# Reading a minibinder interface, one mutation at a time

Our target is a response regulator from a Xanthomonadales bacterium.

Here is the target sequence, which may be one domain of the protein: MTVPLLRSQAAILVVDDDPDILDLVEILVSEAGLQPHCHADGDSALAALDRGDCEPALALLDILMPVMDGHELADALRQRRPQLPILFVSGFSPRRVSISDEGGPTALLHKPFRPQQLLEQIRLLLEQV

And here is the binder we start from: MKIDFKELLKEFKKLLEANPGNSRKVIELLVEAYFYYATNEEDKKEIRRVIREIKDFLRKRRR

Modelled complex:
């Protein structure tokens, strides 16, 4: 079931190869009244999207992941859903996230983060669509 | 300082049972514990366990 915008039950695609981060973000997103769809890698997330198991309102992506990193996953997601908002989560400070006006909204949140920071970024990105 | 994760989990469940509105505070403490207190492998293993138990507890209450 796809939950349209207006912030209640919006589906949040969460991709991070750290199982503890996945569990923490799942808890946080659920407690905010949103619907988390968590995956440990990009291939699993893309397969779910292609099967129609998820129509995300926003993708929350870790950047540093093996095999398919967050930038590669963002590109693949934007080929399928060009306006999909993307929130990158990163422990890397030297890597620049390019923000482009050709796609949907993009933002970056650095680790470590507080729950309020994550939820505010999600809220801001969801409001832009 | 040695963190007693068994006591931490007990306190989190107690806070959540007393007031469902405490879930935000418990989540803040879990995230803080993960980033700032799980600095060795033994502590990481224990905080992972606490995270999973709180996740399961909160899922059951949403029913």
């Amino acid at each position: 079931m796809t939950v349209p915008l207006l912030r209640s039950q919006a589906a949040i695609l969460v991709v991070d190869d750290d199982p503890d981060i996945l569990d923490l973000v799942e808890i946080l997103v659920s407690e905010a009244g949103l619907q988390p769809h968590c995956h440990a890698d990009g291939d699993s997330a893309l397969a779910a999207l292609d099967r129609g198991d998820c129509e995300p309102a926003l993708a929350l992506l870790d950047i540093l992941m093996p095999v398919m990193d967050g930038h590669e996953l963002a590109d693949a997601l934007r080929q399928r859903r060009p306006q999909l908002p993307i929130l990158f989560v990163s422990g890397f400070s030297p890597r620049r996230v390019s923000i482009s006006d050709e796609g949907g909204p993009t933002a970056l949140l650095h680790k470590p983060f507080r729950p309020q920071q994550l939820l505010e970024q999600i809220r801001l990105l969801l409001e832009q669509v | 300082m040695k963190i007693d994760f068994k006591e931490l989990l007990k306190e989190f469940k107690k806070l959540l049972e007393a007031n469902p509105g405490n879930s935000r505070k418990v989540i803040e403490l879990l995230v803080e514990a993960y980033f700032y207190y799980a600095t060795n492998e033994e502590d990481k293993k224990e905080i992972r366990r606490v995270i999973r138990e709180i996740k399961d507890f909160l899922r059951k209450r949403r029913r």

Every structure and binding outcome we discuss is a computed prediction, and none has been measured.

## Step 1: Phe35Ile

The starting design is our first reference, meaning the best design so far. We try Phe35Ile in binder helix 2, where the phenylalanine rests against the target's Ile21, Lys111, Pro112 and Phe113. Once this mutation is introduced, the design is predicted to become a far weaker binder. No reliable bound structure emerges. Isoleucine is hydrophobic too, but probably cannot cover the same surface as a flat ring.

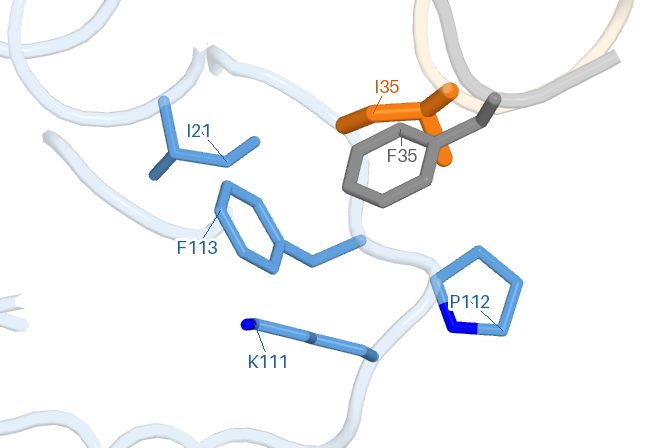
Phe35Ile, with the old side chain in gray, the new one in orange, and target residues Ile21, Lys111, Pro112 and Phe113 in blue. Each close-up shows one of several predicted models, with close polar atoms joined by dashes; only those that persist from model to model count as bonds in the text.

## Step 2: Phe35Ser

We stay with that ring and its target patch, and try Phe35Ser. Once this variant is adopted, the binder is expected to hold the target far more loosely. Again its placement is uncertain. A small, polar serine presumably leaves the patch uncovered.

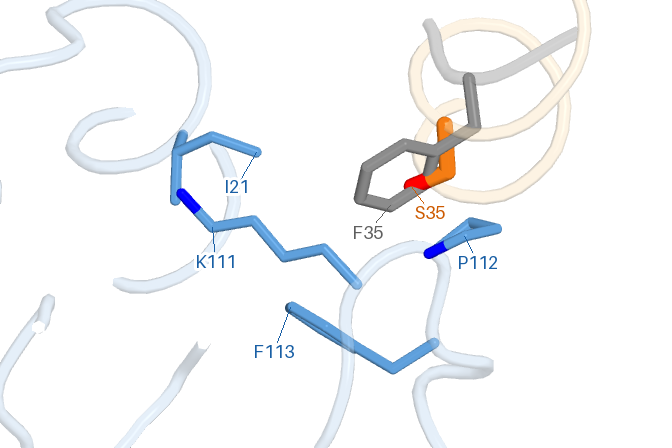
Phe35Ser beside target residues Ile21, Lys111, Pro112 and Phe113.

## Step 3: Ile51Tyr

Over in binder helix 3, Ile51 lies against the target's Asp23 and Leu24. It is Ile51Tyr that we follow here, and predicted binding worsens sharply. We have no trustworthy complex to inspect, but a tyrosine may be too bulky to fit against the target helix.

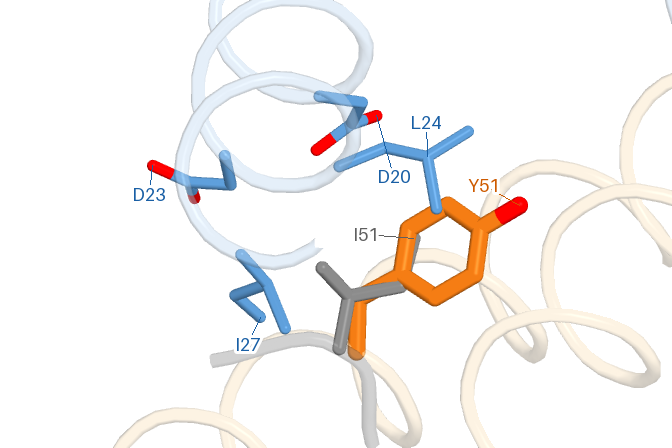
Ile51Tyr with target residues Asp20, Asp23, Leu24 and Ile27.

## Step 4: Tyr34Phe

Tyr34, in binder helix 2, hydrogen bonds to the target's Asp18 and touches its Asp20, Ile21 and Leu24. Tyr34Phe removes just the hydroxyl. Once it is introduced, the design becomes a weaker binder in the prediction. The ring keeps its packing partners, but the hydrogen bond is gone, suggesting that this acidic edge of the target prefers a polar tip.

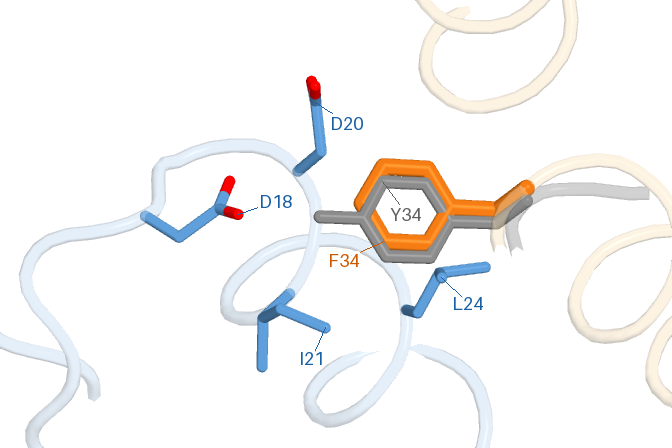
Tyr34Phe among target residues Asp18, Asp20, Ile21 and Leu24.

## Step 5: Ile51Asn

Let's return to the binder isoleucine that meets the target's Asp23 and Leu24. Once the Ile51Asn variant is adopted, the binder is predicted to bind more loosely.

Asparagine only grazes the target's Asp23, Leu24 and Ile27. Binder Arg52 and Arg59 lose their salt bridges to target Asp23 and Glu26, while binder Glu32 gains one to target Arg114. The likely cost is the loss of nonpolar packing against the target's Leu24.

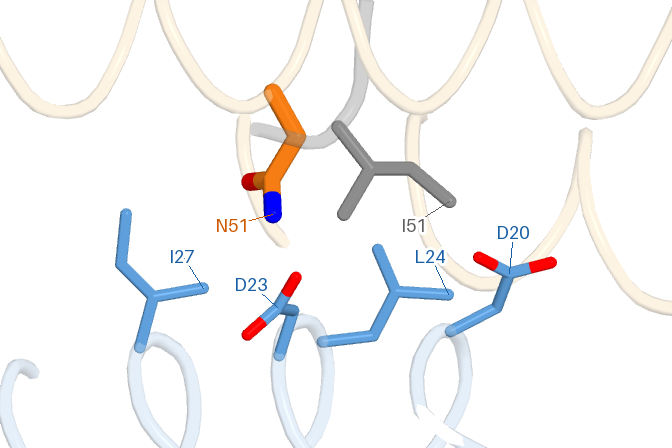
Ile51Asn with target residues Asp20, Asp23, Leu24 and Ile27.

## Step 6: Tyr34Ile

Recall that binder Tyr34 offers its hydroxyl to the target's Asp18 and its ring to Asp20, Ile21 and Leu24. This time it is Tyr34Ile that we examine: computed binding worsens greatly. The binder cannot be placed with confidence. A short, branched side chain plausibly lacks both the reach and the polarity for this spot.

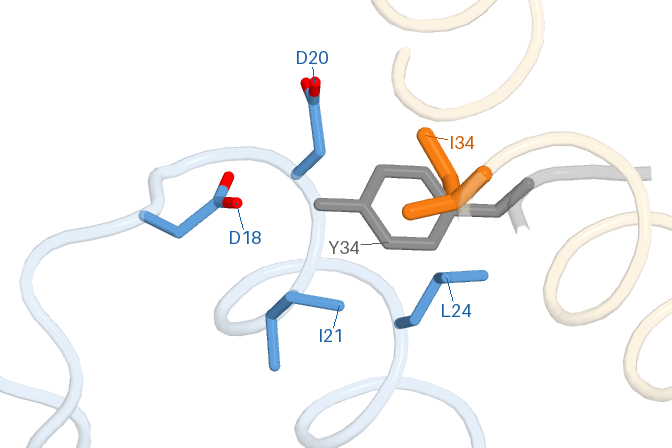
Tyr34Ile beside target residues Asp18, Asp20, Ile21 and Leu24.

## Step 7: Tyr34Lys

What about lysine in place of that tyrosine, facing the same target aspartates and hydrophobic residues? Once Tyr34Lys is introduced, the design is predicted to become a tighter binder, and we take it as our reference.

Lys34 forms salt bridges with the target's Asp18 and Asp20 and lies along Asp20 and Ile21. Its neighbors adjust: binder Ile27 trades target Glu31 for Leu24 and Pro115, and binder Glu28 pairs with target Arg114. Binder Val31 and Phe35 lose touch with target Pro115 and Phe113, respectively. A flexible stem with a polar end seems to suit this edge, though we cannot say that the charge itself is responsible.

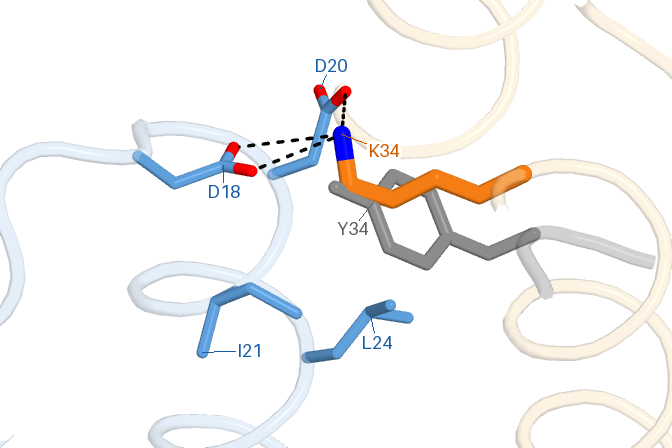
Tyr34Lys among target residues Asp18, Asp20, Ile21 and Leu24.

## Step 8: Ile27Arg

The binder's Ile27, in helix 2, now nestles against the target's Leu24, Ile27, Leu28 and Pro115. Once we adopt the Ile27Arg variant, the modelled binder holds on far more loosely. There is no dependable structure, but the likely problem is a long, charged group pushed into a hydrophobic patch.

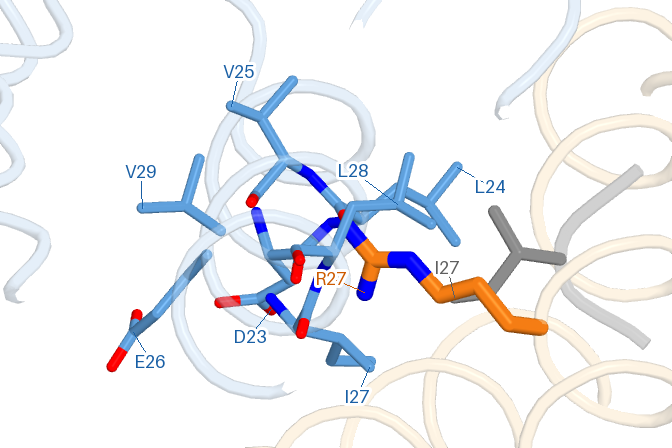
Ile27Arg laid onto the reference's pose, with target residues Asp23 through Val29.

## Step 9: Phe35Arg

Binder Phe35 currently covers the target's Ile21, Lys111 and Pro112. It is Phe35Arg that concerns us now, and predicted binding falls steeply. No convincing bound arrangement appears. Arginine is probably a poor substitute for a nonpolar ring, and its charge may be unwelcome beside the target's lysine.

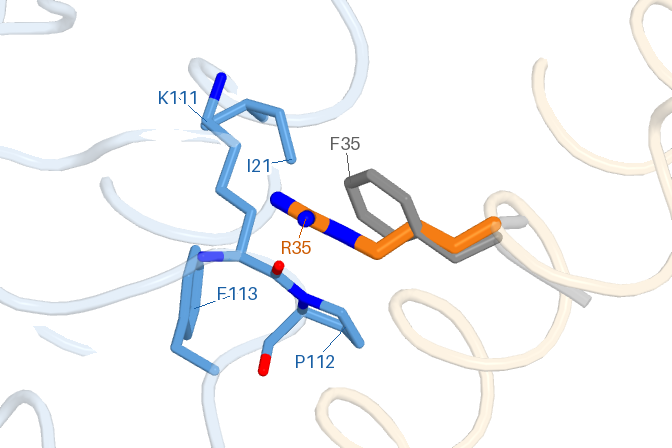
Phe35Arg laid onto the reference's pose, with target residues Ile21, Lys111, Pro112 and Phe113.

## Step 10: Arg48Tyr

Arg48, in binder helix 3, makes salt bridges to the target's Asp20 and Asp23. It also touches target Pro19 and hydrogen bonds to its backbone. Once Arg48Tyr is introduced, we have a weaker predicted binder. Tyrosine leans on the target's Pro19 and Asp20, but that packing apparently cannot replace the lost polar interactions.

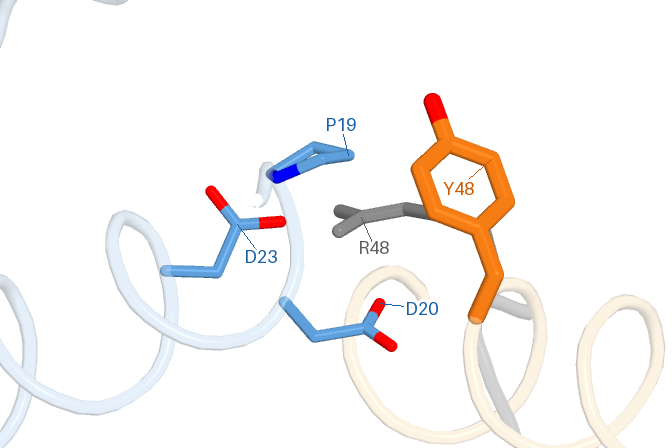
Arg48Tyr beside target residues Pro19, Asp20 and Asp23.

## Step 11: Glu28Lys

Now consider a charge reversal. Glu28, in binder helix 2, forms a salt bridge with target Arg114 and rests on target Pro115. Once the Glu28Lys variant is adopted, the binder is expected to bind about as before, so the reference stands. Lysine keeps the proline contact without the salt bridge, which suggests that the bridge contributes little.

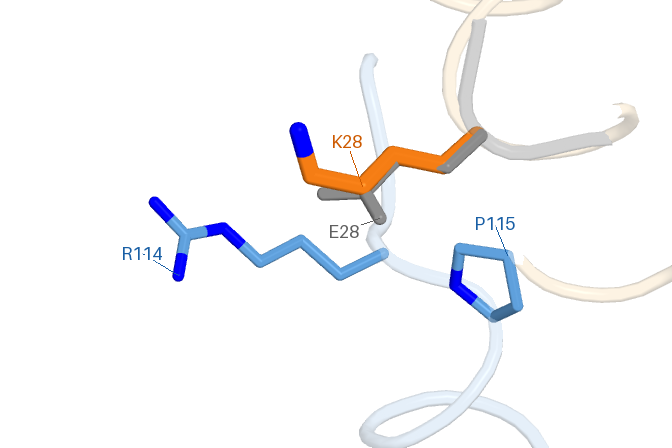
Glu28Lys with target residues Arg114 and Pro115.

## Step 12: Arg52Asn

In the reference, Arg52 of binder helix 3 merely brushes the target's Asp23. Here it is Arg52Asn that we test, and computed binding holds about level, leaving the reference unchanged. Asparagine makes similarly faint contact, so this position is probably peripheral. Binder Lys55 also loses its salt bridge to target Glu26 and its contact with target Ile27, at no evident cost.

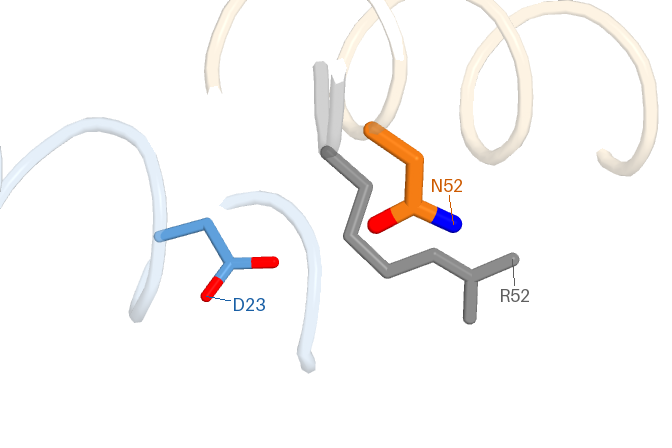
Arg52Asn beside target residue Asp23.

## Step 13: Val31Phe

Back in binder helix 2, Val31 touches the target's Pro112. Once Val31Phe is introduced, the design becomes a tighter binder in the prediction. We carry this mutation forward with Tyr34Lys as the new reference.

Look at where the ring goes. It reaches the target's Leu24, Val25 and Leu28 on one side, and Phe113 and Pro115 on the other. It appears to fill a hydrophobic hollow that valine is too small to occupy. Around it, binder Ile27 returns to target Glu31 and leaves Leu24 and Pro115, binder Lys34 meets target Leu24, and binder Phe35 regains target Phe113. The salt bridge from binder Glu28 to target Arg114 disappears.

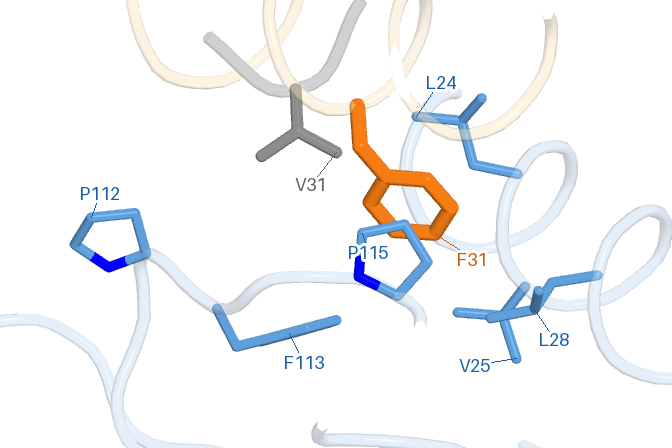
Val31Phe among target residues Leu24, Val25, Leu28, Pro112, Phe113 and Pro115.

## Step 14: Ser23Lys

Ser23, in binder helix 2, hydrogen bonds to the target's Glu31. Once the Ser23Lys variant is adopted, the binder is predicted to bind much as before, and we keep serine. You might expect a salt bridge, but lysine simply lies against the glutamate. One modest contact seems to replace another.

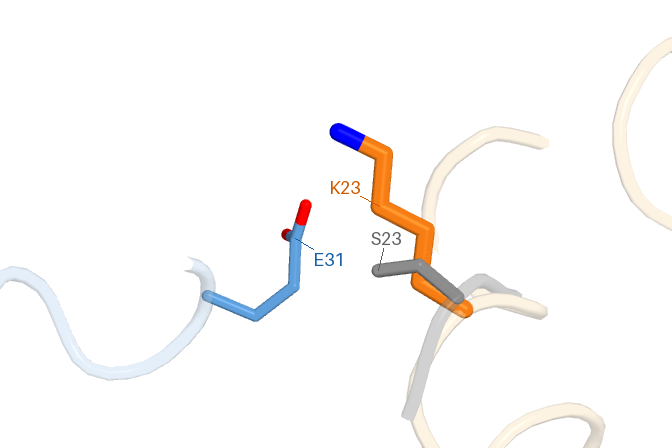
Ser23Lys beside target residue Glu31.

## Step 15: Glu28Asp

Binder Glu28 now just rests against the target's Pro115. It is the shortening mutation Glu28Asp that we consider, and modelled binding stays about the same, as does our choice of reference. Aspartate scarcely reaches the proline. Together with the lysine variant, this suggests that little depends on this side chain.

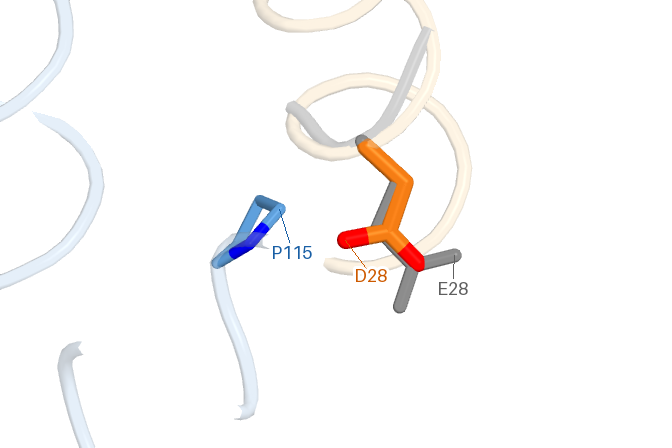
Glu28Asp beside target residue Pro115.

## Step 16: Lys34Glu

Binder Lys34 makes salt bridges with the target's Asp18 and Asp20, and packs along its Asp20, Ile21 and Leu24. Lys34Glu reverses the charge. Once it is introduced, the design is predicted to be neither a clearly tighter nor a clearly weaker binder, and lysine stays.

Glutamate still touches the target's Asp20 and Leu24, but its negative charge sits close to both aspartates. The local contacts don't explain why this is tolerated. Gains elsewhere may compensate: binder Ile27 reaches target Pro115, while target Glu31 picks up packing from binder Leu58 and a salt bridge from binder Arg61. At least with Phe31 present, the binder does not seem to need a positive charge at position 34.

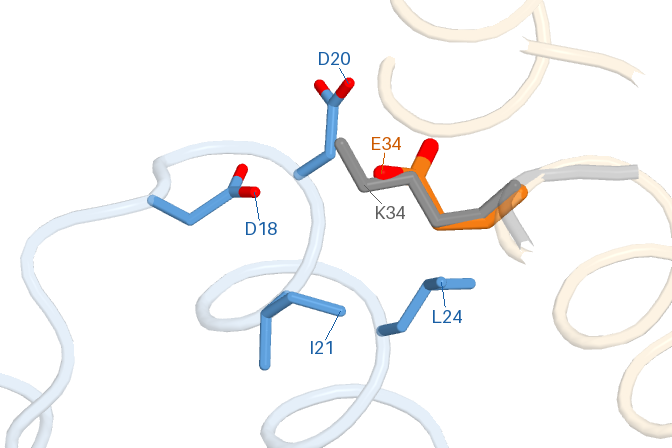
Lys34Glu among target residues Asp18, Asp20, Ile21 and Leu24.

## Step 17: Ile51Trp

Binder Ile51 now sits against the target's Asp20, Asp23 and Leu24. Once we adopt the Ile51Trp variant, the binder is expected to bind far more loosely. Its position on the target is left unresolved. As with tyrosine, there is probably too little room for a large ring.

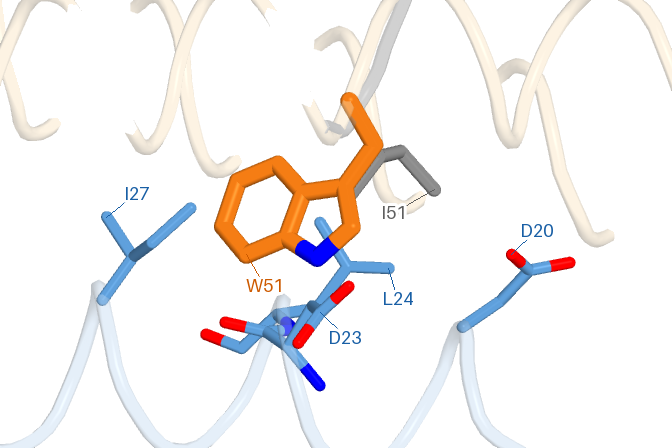
Ile51Trp laid onto the reference's pose, with target residues Asp20, Asp23, Leu24 and Ile27.

## Step 18: Phe35Tyr

Binder Phe35 contacts the target's Ile21, Lys111, Pro112 and Phe113. It is Phe35Tyr, adding only a hydroxyl, that we follow here: predicted binding worsens. Tyrosine loses target Phe113 while keeping the other partners. Binder Ile27, Phe31 and Lys34 also lose contact with target Glu31, Val25 and Leu24, respectively. Accommodating the hydroxyl may nudge the whole helix out of place.

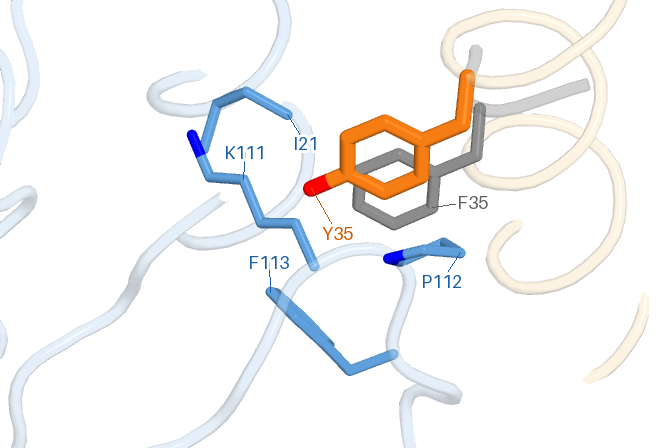
Phe35Tyr beside target residues Ile21, Lys111, Pro112 and Phe113.

## What this target wants from a binder

Our best design is Val31Phe+Tyr34Lys. It is predicted to bind far better than the starting design, and its interface is modelled with confidence.

Here is its sequence: MKIDFKELLKEFKKLLEANPGNSRKVIELLFEAKFYYATNEEDKKEIRRVIREIKDFLRKRRR

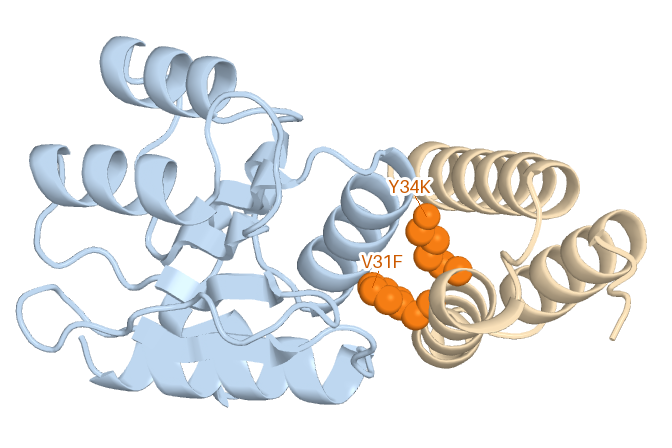
The whole final complex, with the target in pale blue, the binder in pale orange, and the changed side chains, Phe31 and Lys34, as orange spheres.

So what should you take home? The predictions favor a closely fitted hydrophobic center. Binder position 31 does better with phenylalanine than valine, spanning the target's Leu24, Val25, Leu28, Phe113 and Pro115. Binder position 35 prefers phenylalanine to every alternative tried, even tyrosine. Isoleucine suits binder positions 27 and 51.

Along the target's acidic edge, at Asp18, Asp20 and Asp23, the predictions favor long side chains with polar ends. That means arginine at binder position 48 and lysine at 34, although glutamate at 34 does about as well alongside Phe31. Binder positions 23, 28 and 52 tolerate the mutations tried, so a salt bridge or hydrogen bond in a structure need not be an important one.

To preserve predicted binding, avoid arginine at binder position 27, purely nonpolar side chains at 34, replacing the phenylalanine at 35, and either bulky rings or a polar asparagine at 51.